Designing a minibinder against a histidine phosphatase family protein

Target sequence: MKTLYLMRHAKSSWDFDDLNDQERPLNNRGRDDAPHMGQALANRNITLDLLVSSPAVRALSTATLVAKEINYPHDQIEVVERIYGAEVPDLLDIVRHLPDSASSVLLVGHNNTLTDFVNLLSPNQMPELPTAAIVCLKFNTEQWSELDRANAEFYFYDYPKNN

Starting binder sequence: MPTLETFVKKVEAVANDPKYKTLKEVVRGIYVYFEVYLHQRMRERRRKGEDEDGLAEDEKEAFEAAKKIIKEAKKKRGQ

Predicted complex (target, then binder):
């Protein structure tokens, strides 16, 4: 059994004109929502074998704030450069090459590619994922290379509710 | 509670840490640490009943200090 958590980074700020896009930070709402979603995972007794993030500051900050709430060592978060600007086939390739020793993985990425990727794999169709949303899919396989819709099961969808 | 002084020391340590092999990794590490710093301070303001948008004055100073340290790291690594 492989468990994949897919998370869209929390809400970002457009107020910093001197930063490039990869440096663009969270806004105050995003800095609230990320730890709130981390606590939601903790309340579900979820632990991760691996946390993977886009290199963008808004994604890695989301991952870092979530990691703190679930006691995942933030210095062990793996940055995967290809997630930034990824298309659906890129995400599929990344996930299918995850280490088989990791049975539970969280990936923090970007829309709209993340929404499209969820809908490629999930038996349940999802609307556009809001910022900080988490979708959990479980796959009846022992190898990430075998990830496919045919072995996928929808487990839950969660997101911040006080926008 | 992290102070401006503690923040600056940590950011300088990131900028000089050999485990960050590229300038991109340094810049990313610094700005992520700034996010952690802002999160911690936002929680403190809420405990005191002070909830405001944007950055406080010392948080603006922290941002400017981080940018200055990044600029120095660019010069050092690019030479």
């Amino acid at each position: 059994m492989k468990t994949l958590y897919l998370m869209r980074h929390a809400k970002s700020s457009w107020d910093f004109d001197d930063l490039n896009d990869q440096e663009r930070p969270l806004n105050n709402r995003g800095r609230d929502d990320a730890p709130h979603m981390g606590q939601a995972l903790a309340n579900r007794n979820i632990t991760l074998d691996l946390l993977v993030s886009s290199p963008a500051v808004r994604a890695l900050s989301t991952a870092t704030l979530v990691a703190k709430e679930i006691n995942y060592p933030h210095d062990q978060i793996e940055v995967v450069e290809r997630i930034y600007g990824a298309e659906v086939p890129d995400l599929l390739d990344i996930v299918r090459h995850l280490p088989d020793s990791a049975s539970s993985v969280l990936l923090v990425g970007h829309n709209n590619t993340l929404t499209d990727f969820v809908n490629l794999l999930s038996p349940n169709q999802m609307p556009e994922l809001p910022t900080a949303a988490i979708v959990c899919l479980k796959f009846n396989t022992e190898q990430w290379s075998e990830l496919d819709r045919a072995n996928a099961e929808f487990y839950f969808y969660d997101y911040p509710k006080n926008n | 509670m992290p102070t401006l002084e503690t923040f600056v020391k940590k950011v300088e340590a990131v900028a000089n840490d050999p485990k960050y092999k590229t300038l991109k990794e340094v810049v990313r590490g610094i700005y992520v640490y700034f996010e952690v710093y802002l999160h911690q301070r936002m929680r403190e303001r809420r405990r005191k009943g002070e909830d405001e948008d944007g950055l406080a004055e010392d948080e603006k100073e922290a941002f400017e200090a981080a940018k200055k340290i990044i600029k120095e790291a660019k010069k050092k690594r690019g030479q």

All structures and outcomes here are computed predictions, and none comes from an experiment.

Variant 1. Problem: Is changing the binder's arginine 46 to leucine and phenylalanine 63 to methionine an upgrade over the starting design, our first parent? Solution: No, it is a large predicted downgrade, so the parent stays. Leu46 cannot keep arginine's salt bridge to target Asp32, and Met63 touches target Phe16 but loses Leu19. These losses alone may not explain so steep a drop.

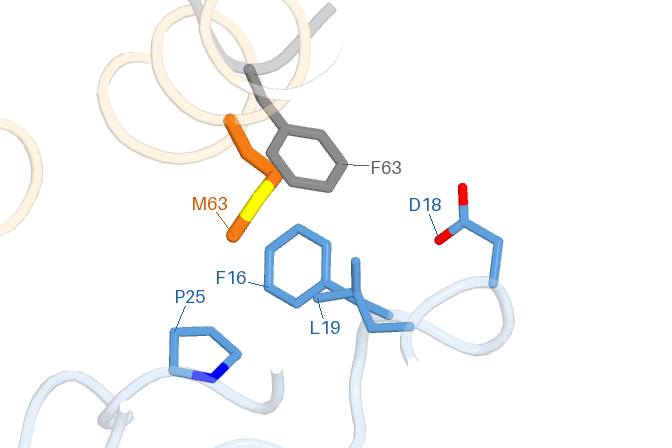
Phenylalanine 63 to methionine, with the old side chain gray, the new one orange, and target Phe16, Asp18, Leu19 and Pro25 blue. Here and below, any dashes link polar atoms that lie close in one sampled model; the description keeps to bonds found in a majority of the models.

Variant 2. Problem: Binder valine 32 to leucine and glycine 54 to asparagine: good idea or bad idea? Solution: Bad idea; predicted binding drops sharply. Leu32 still meets target Leu60 but trades Thr64 for Ser61, while Asn54 finds no lasting partner. Binder Tyr31 loses target Glu23, although contacts form elsewhere. Leucine may fit valine's space poorly, but its effect is not isolated.

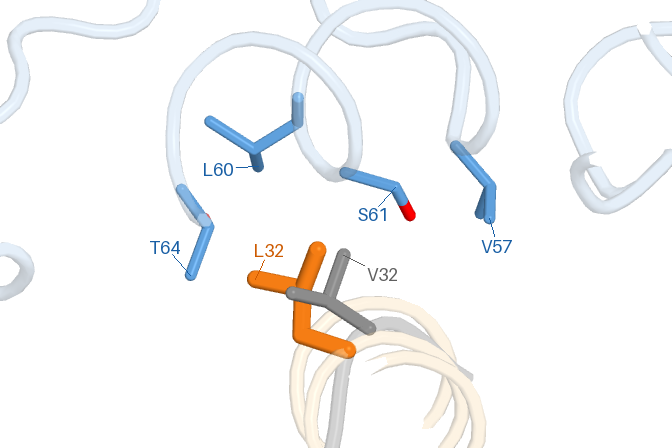
Valine 32 to leucine, beside target Val57, Leu60, Ser61 and Thr64.

Variant 3. Problem: After changing glutamate 35 to proline and arginine 46 to methionine, how does the binder compare with the parent? Solution: It is predicted to bind far worse, and cannot be placed reliably on the target. The parent's Glu35 hydrogen-bonds to the backbone of target Leu26 and pairs with Arg31, while binder Arg46 pairs with target Asp32. Both binder charges vanish, and proline may also distort the second helix.

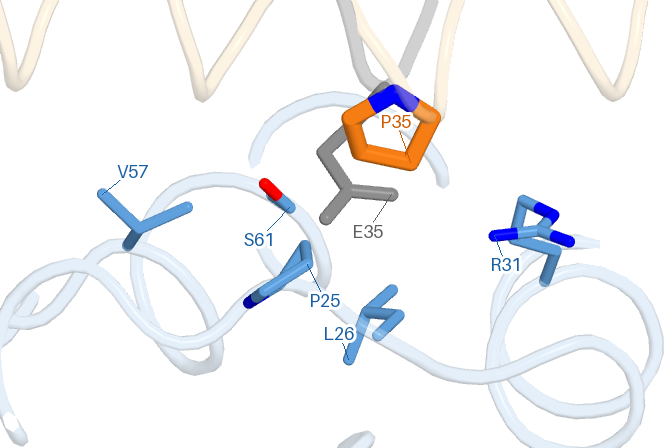
Glutamate 35 to proline, near target Pro25, Leu26, Arg31 and Ser61.

Variant 4. Problem: Is changing binder glutamate 35 to aspartate and histidine 39 to phenylalanine an upgrade? Solution: Yes, it is a large predicted upgrade, and this becomes the parent. The shorter Asp35 keeps glutamate's contacts and adds a hydrogen bond to target Ser61. Phe39 gives up histidine's hydrogen bond to the backbone of target Arg31 and rests against that residue, still touching Pro35 and Leu65. The added bond plausibly anchors the helix better, though the two replacements arrive together.

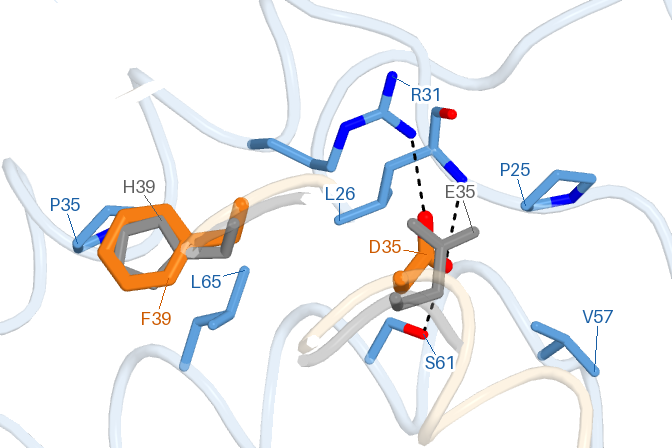
Glutamate 35 to aspartate and histidine 39 to phenylalanine, with target Leu26, Arg31, Pro35, Ser61 and Leu65.

Variant 5. Problem: Binder valine 36 to glutamate and leucine 38 to tyrosine: good idea or bad? Solution: Bad idea; modelled binding falls steeply. Position 36 moves from target Lys68 to Thr64, forming no salt bridge, while Tyr38 lies against target Arg31 as leucine does. Elsewhere the binder loses its hold on target Gln22 and Val79, suggesting that the added charge or bulk unsettles the helix.

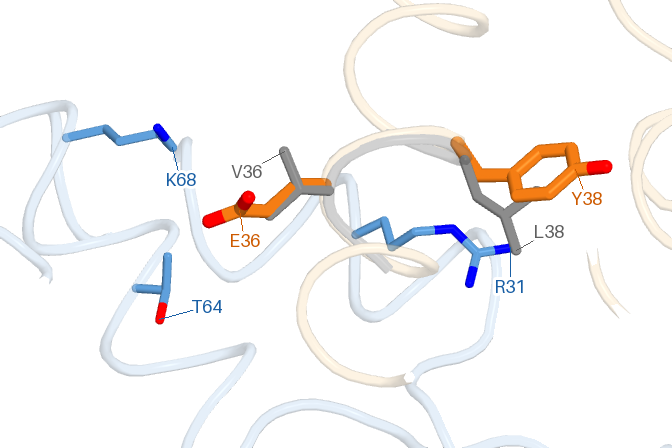
Valine 36 to glutamate and leucine 38 to tyrosine, with target Arg31, Thr64 and Lys68.

Variant 6. Problem: After changing lysine 19 to asparagine and valine 32 to leucine, how does the binder compare? Solution: It is predicted to bind far worse. Lys19, in a binder loop, only grazes target Asp75, so asparagine has little contact to lose. Leu32 exchanges target Val57 for Ser61, and binder Phe39 slips off target Pro35. A second setback involving Leu32 suggests limited room there.

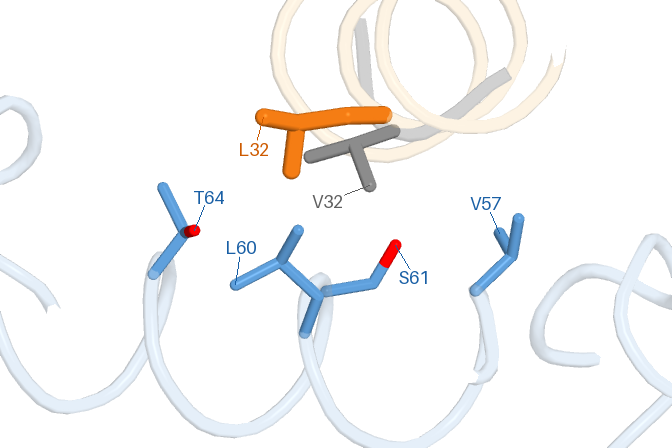
Valine 32 to leucine, among target Val57, Leu60, Ser61 and Thr64.

Variant 7. Problem: Is changing binder valine 27 to threonine and phenylalanine 39 to histidine an upgrade? Solution: No, the prediction is a sideways move, and the parent stays. Thr27, shaped much like valine, still touches target Glu23. His39 restores the hydrogen bond to the backbone of target Arg31 and keeps the same neighbors. Either ring seems to serve, which hints that Asp35 supplies much of the gain in variant 4.

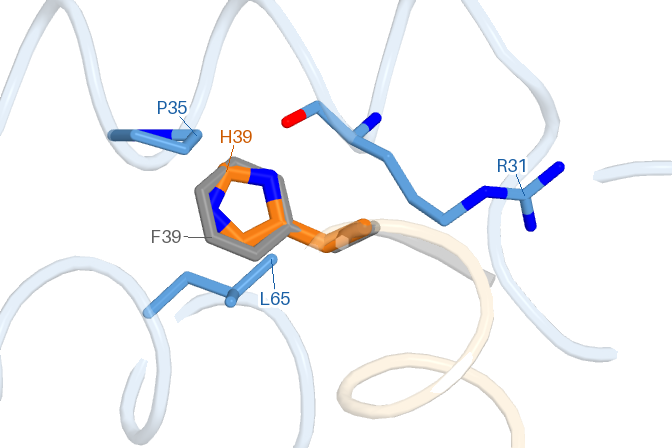
Phenylalanine 39 to histidine, beside target Arg31, Pro35 and Leu65.

Variant 8. Problem: Binder tyrosine 33 to glutamate and phenylalanine 63 to methionine: good idea or bad? Solution: Good idea; predicted affinity rises, and both replacements pass into the new parent. Neither side chain at 33 steadily touches the target, and Met63 keeps target Phe16 while losing Asp18 and Leu19. Nearby contacts rearrange, with binder Val32 gaining target Thr64 and binder Phe34 moving from target Phe16 to Pro25. These exchanges do not clearly explain the gain.

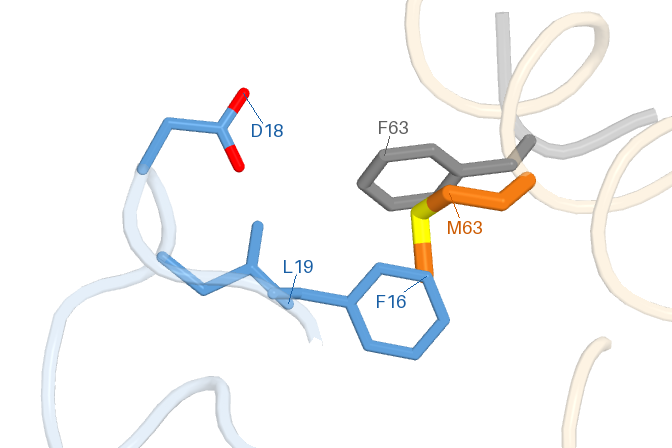
Phenylalanine 63 to methionine, near target Phe16, Asp18 and Leu19.

Variant 9. Problem: After changing tyrosine 31 to arginine and valine 36 to glutamine, how does the binder compare? Solution: It is expected to bind comparably, so the parent stays. Arg31 on the binder loses target Glu23 but keeps Leu19 and Val57, perhaps because its long carbon stem substitutes for the ring. Gln36 touches target Thr64 instead of Lys68.

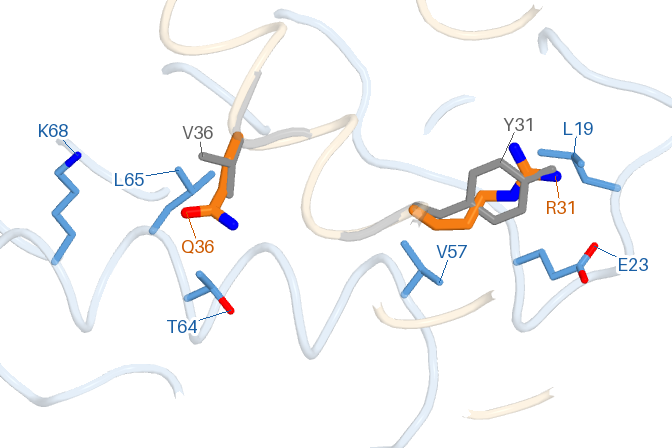
Tyrosine 31 to arginine and valine 36 to glutamine, with target Leu19, Glu23, Val57, Thr64 and Lys68.

Variant 10. Problem: Is changing binder tyrosine 31 to histidine and glutamate 59 to glutamine an upgrade? Solution: No, it is a predicted sideways move, and is not kept. His31 retains target Leu19 and Val57 but loses Glu23. Neutral Gln59 turns a like-charge encounter with target Asp15 into a hydrogen bond, yet surrenders the salt bridge to target Arg31. Those effects may cancel.

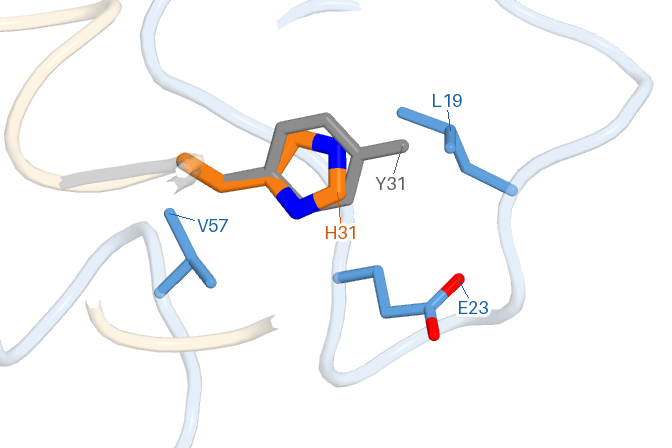
Tyrosine 31 to histidine, beside target Leu19, Glu23 and Val57.

Variant 11. Problem: Binder leucine 38 to proline and leucine 55 to serine: good idea or bad? Solution: Bad idea; computed binding is far weaker. Pro38 loses target Arg31, and Ser55 loses a glancing contact with target Asn28. The binder shifts, also shedding contacts with target Val79, Leu65 and Asp32. Proline lacks the backbone hydrogen that helices rely on, so it may deform the main binding helix.

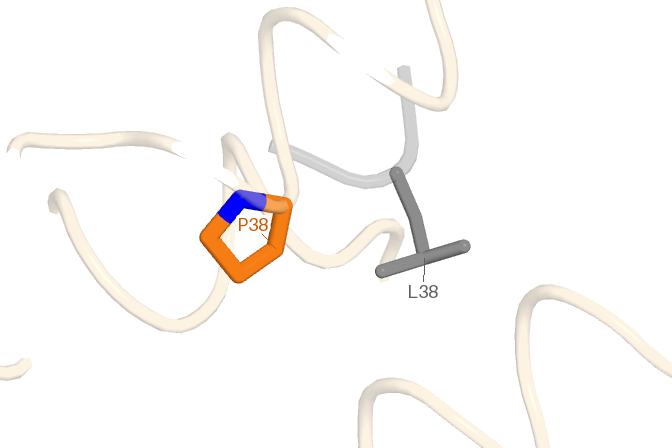
Leucine 38 to proline, with the old binder overlaid on the new pose and no target residue near enough to draw.

Variant 12. Problem: After changing valine 36 to leucine and arginine 46 to asparagine, how does the binder compare? Solution: Predicted binding is about equal, and the parent stays. Leu36 reaches target Thr64 and Leu65 as well as Lys68, while Asn46 drops the salt bridge to target Asp32. Either the broader packing compensates or that bridge matters little.

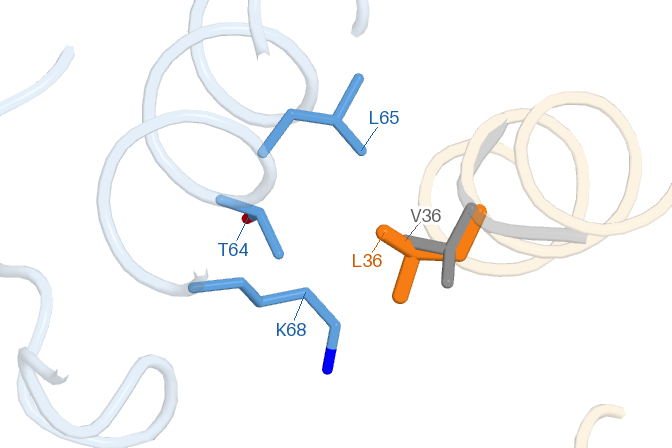
Valine 36 to leucine, near target Thr64, Leu65 and Lys68.

Variant 13. Problem: Is changing binder phenylalanine 39 to histidine and methionine 42 to arginine an upgrade? Solution: No, modelled binding moves sideways, leaving the parent in place. His39 again hydrogen-bonds to the backbone of target Arg31. Arg42 stays against target Asp32 and replaces methionine's packing against target Asn28 with a bond to its backbone. These polar bonds may only repay the cost of displacing water.

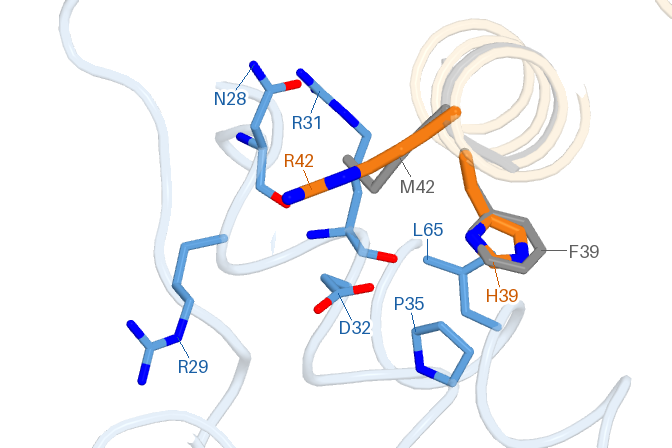
Phenylalanine 39 to histidine and methionine 42 to arginine, with target Asn28, Arg31, Asp32, Pro35 and Leu65.

Variant 14. Problem: Binder valine 32 to tyrosine and leucine 38 to tyrosine: good idea or bad? Solution: Bad idea; predicted binding plunges, and no trustworthy complex emerges. The parent's Val32 nestles against target Leu60, Ser61 and Thr64, where a large ring probably cannot fit. Tyr38, replacing a leucine beside target Arg31, also appears in variant 5 and may share the blame.

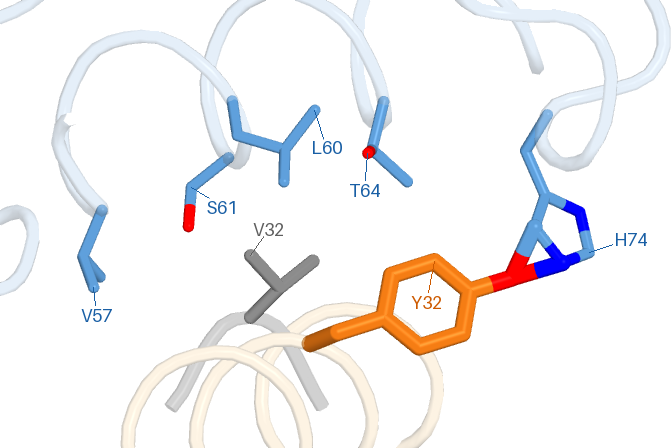
Valine 32 to tyrosine, among target Val57, Leu60, Ser61, Thr64 and His74.

Variant 15. Problem: After changing aspartate 35 to phenylalanine and lysine 67 to asparagine, how does the binder compare? Solution: It is predicted to bind far worse, with its placement uncertain. Phenylalanine cannot reproduce aspartate's polar bonds to target Leu26, Arg31 and Ser61, and asparagine lacks the charge that pairs lysine with target Asp18. Losing the Asp35 network is the likelier cause, though that is an inference.

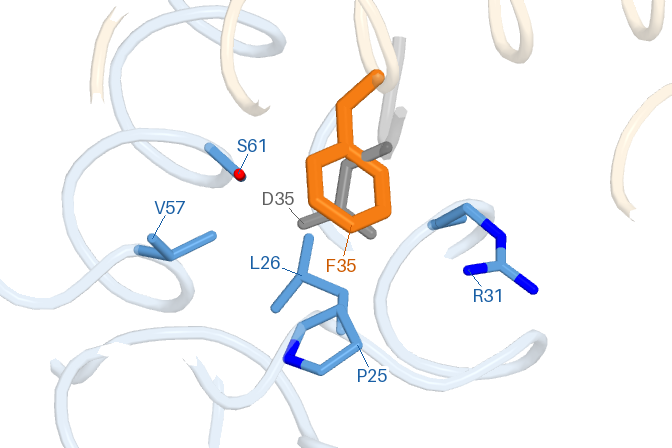
Aspartate 35 to phenylalanine, beside target Pro25, Leu26, Arg31 and Ser61.

Variant 16. Problem: Is changing binder valine 32 to serine and glutamate 59 to isoleucine an upgrade? Solution: No, it is a large predicted downgrade, without a dependable bound structure. Small, polar serine probably covers target Leu60 less well than valine does, and isoleucine cannot form glutamate's salt bridge with target Arg31. Variant 10 tolerates losing that bridge, so suspicion leans toward Ser32.

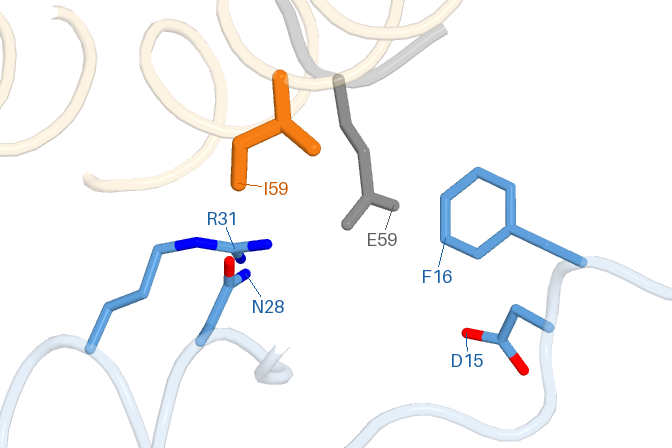
Glutamate 59 to isoleucine, near target Asp15, Phe16, Asn28 and Arg31.

Variant 17. Problem: Binder tyrosine 31 to phenylalanine and valine 36 to alanine: good idea or bad? Solution: Neither, really; predicted binding holds steady, and the parent stays. Phe31 keeps target Leu19, Glu23 and Val57, so tyrosine's hydroxyl looks dispensable. Ala36 leaves target Lys68 and only brushes Leu65, suggesting that valine contributes little here.

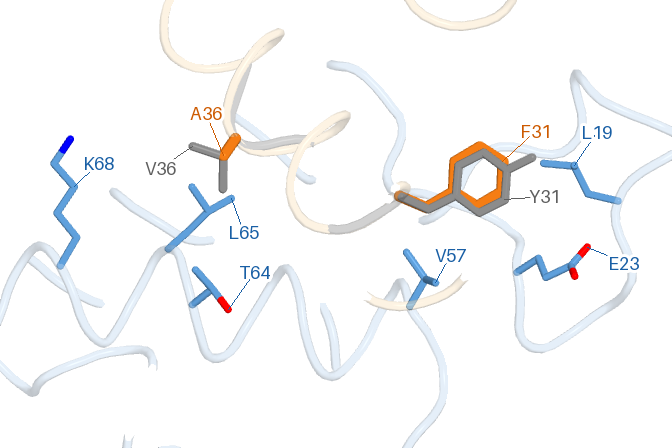
Tyrosine 31 to phenylalanine and valine 36 to alanine, with target Leu19, Glu23, Val57, Leu65 and Lys68.

Variant 18. Problem: After changing lysine 24 to alanine and lysine 67 to arginine, how does the binder compare? Solution: It is expected to bind comparably, and the parent stays. Arg67 preserves the salt bridge to target Asp18. Ala24 loses a hydrogen bond to target Gln22 and a salt bridge to Glu81, perhaps cheaply because binder Arg28 also pairs with that glutamate.

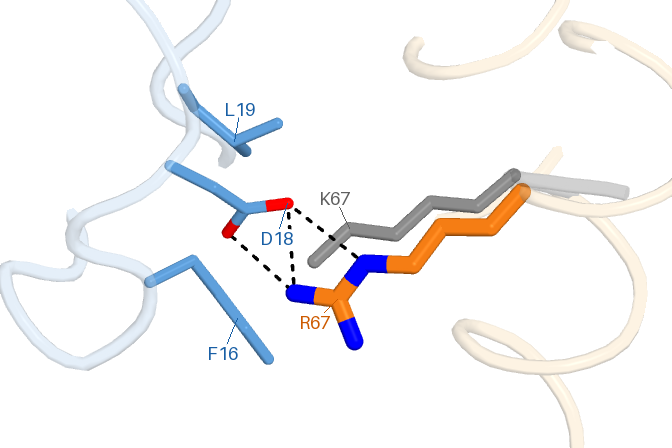
Lysine 67 to arginine, beside target Phe16, Asp18 and Leu19.

The best design overall is variant 8, which carries Glu33, Asp35, Phe39 and Met63. It is predicted to bind far better than the start, through a confidently modelled interface.

Final binder sequence: MPTLETFVKKVEAVANDPKYKTLKEVVRGIYVEFDVYLFQRMRERRRKGEDEDGLAEDEKEAMEAAKKIIKEAKKKRGQ

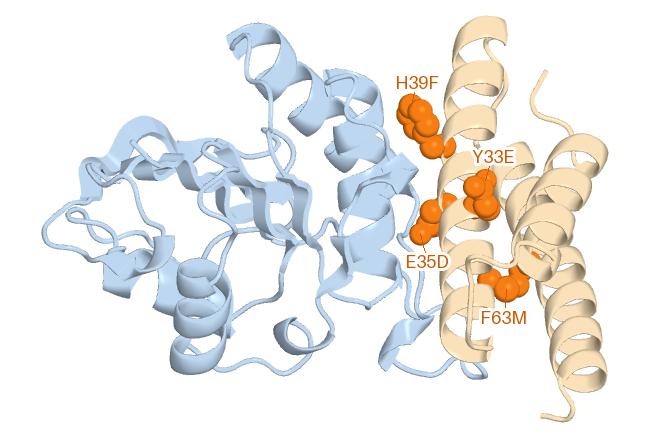
The whole final complex, with the target pale blue, the binder pale orange, and side chains that differ from the start as orange spheres.

The predictions favor an interface carried by the binder's second helix. Its clearest preferences, inferred from paired replacements, are a short acid at 35, bonding to target Leu26, Arg31 and Ser61, and a compact nonpolar valine at 32, against target Leu60. They also favor leucine at 38 beside target Arg31, and phenylalanine or histidine at 39 against target Pro35 and Leu65.

Binder position 31 accepts a ring or arginine over target Leu19 and Val57, and position 36 accepts several uncharged side chains. Around this center, binder Arg28, never varied, pairs with target Glu81, binder Met63 covers target Phe16, and lysine or arginine at 67 meets target Asp18.

The predictions argue against proline in the binding helix, larger or polar residues at 32, and losing the acid at 35. With less certainty, they also disfavor tyrosine at 38, glutamate at 36 and leucine at 46.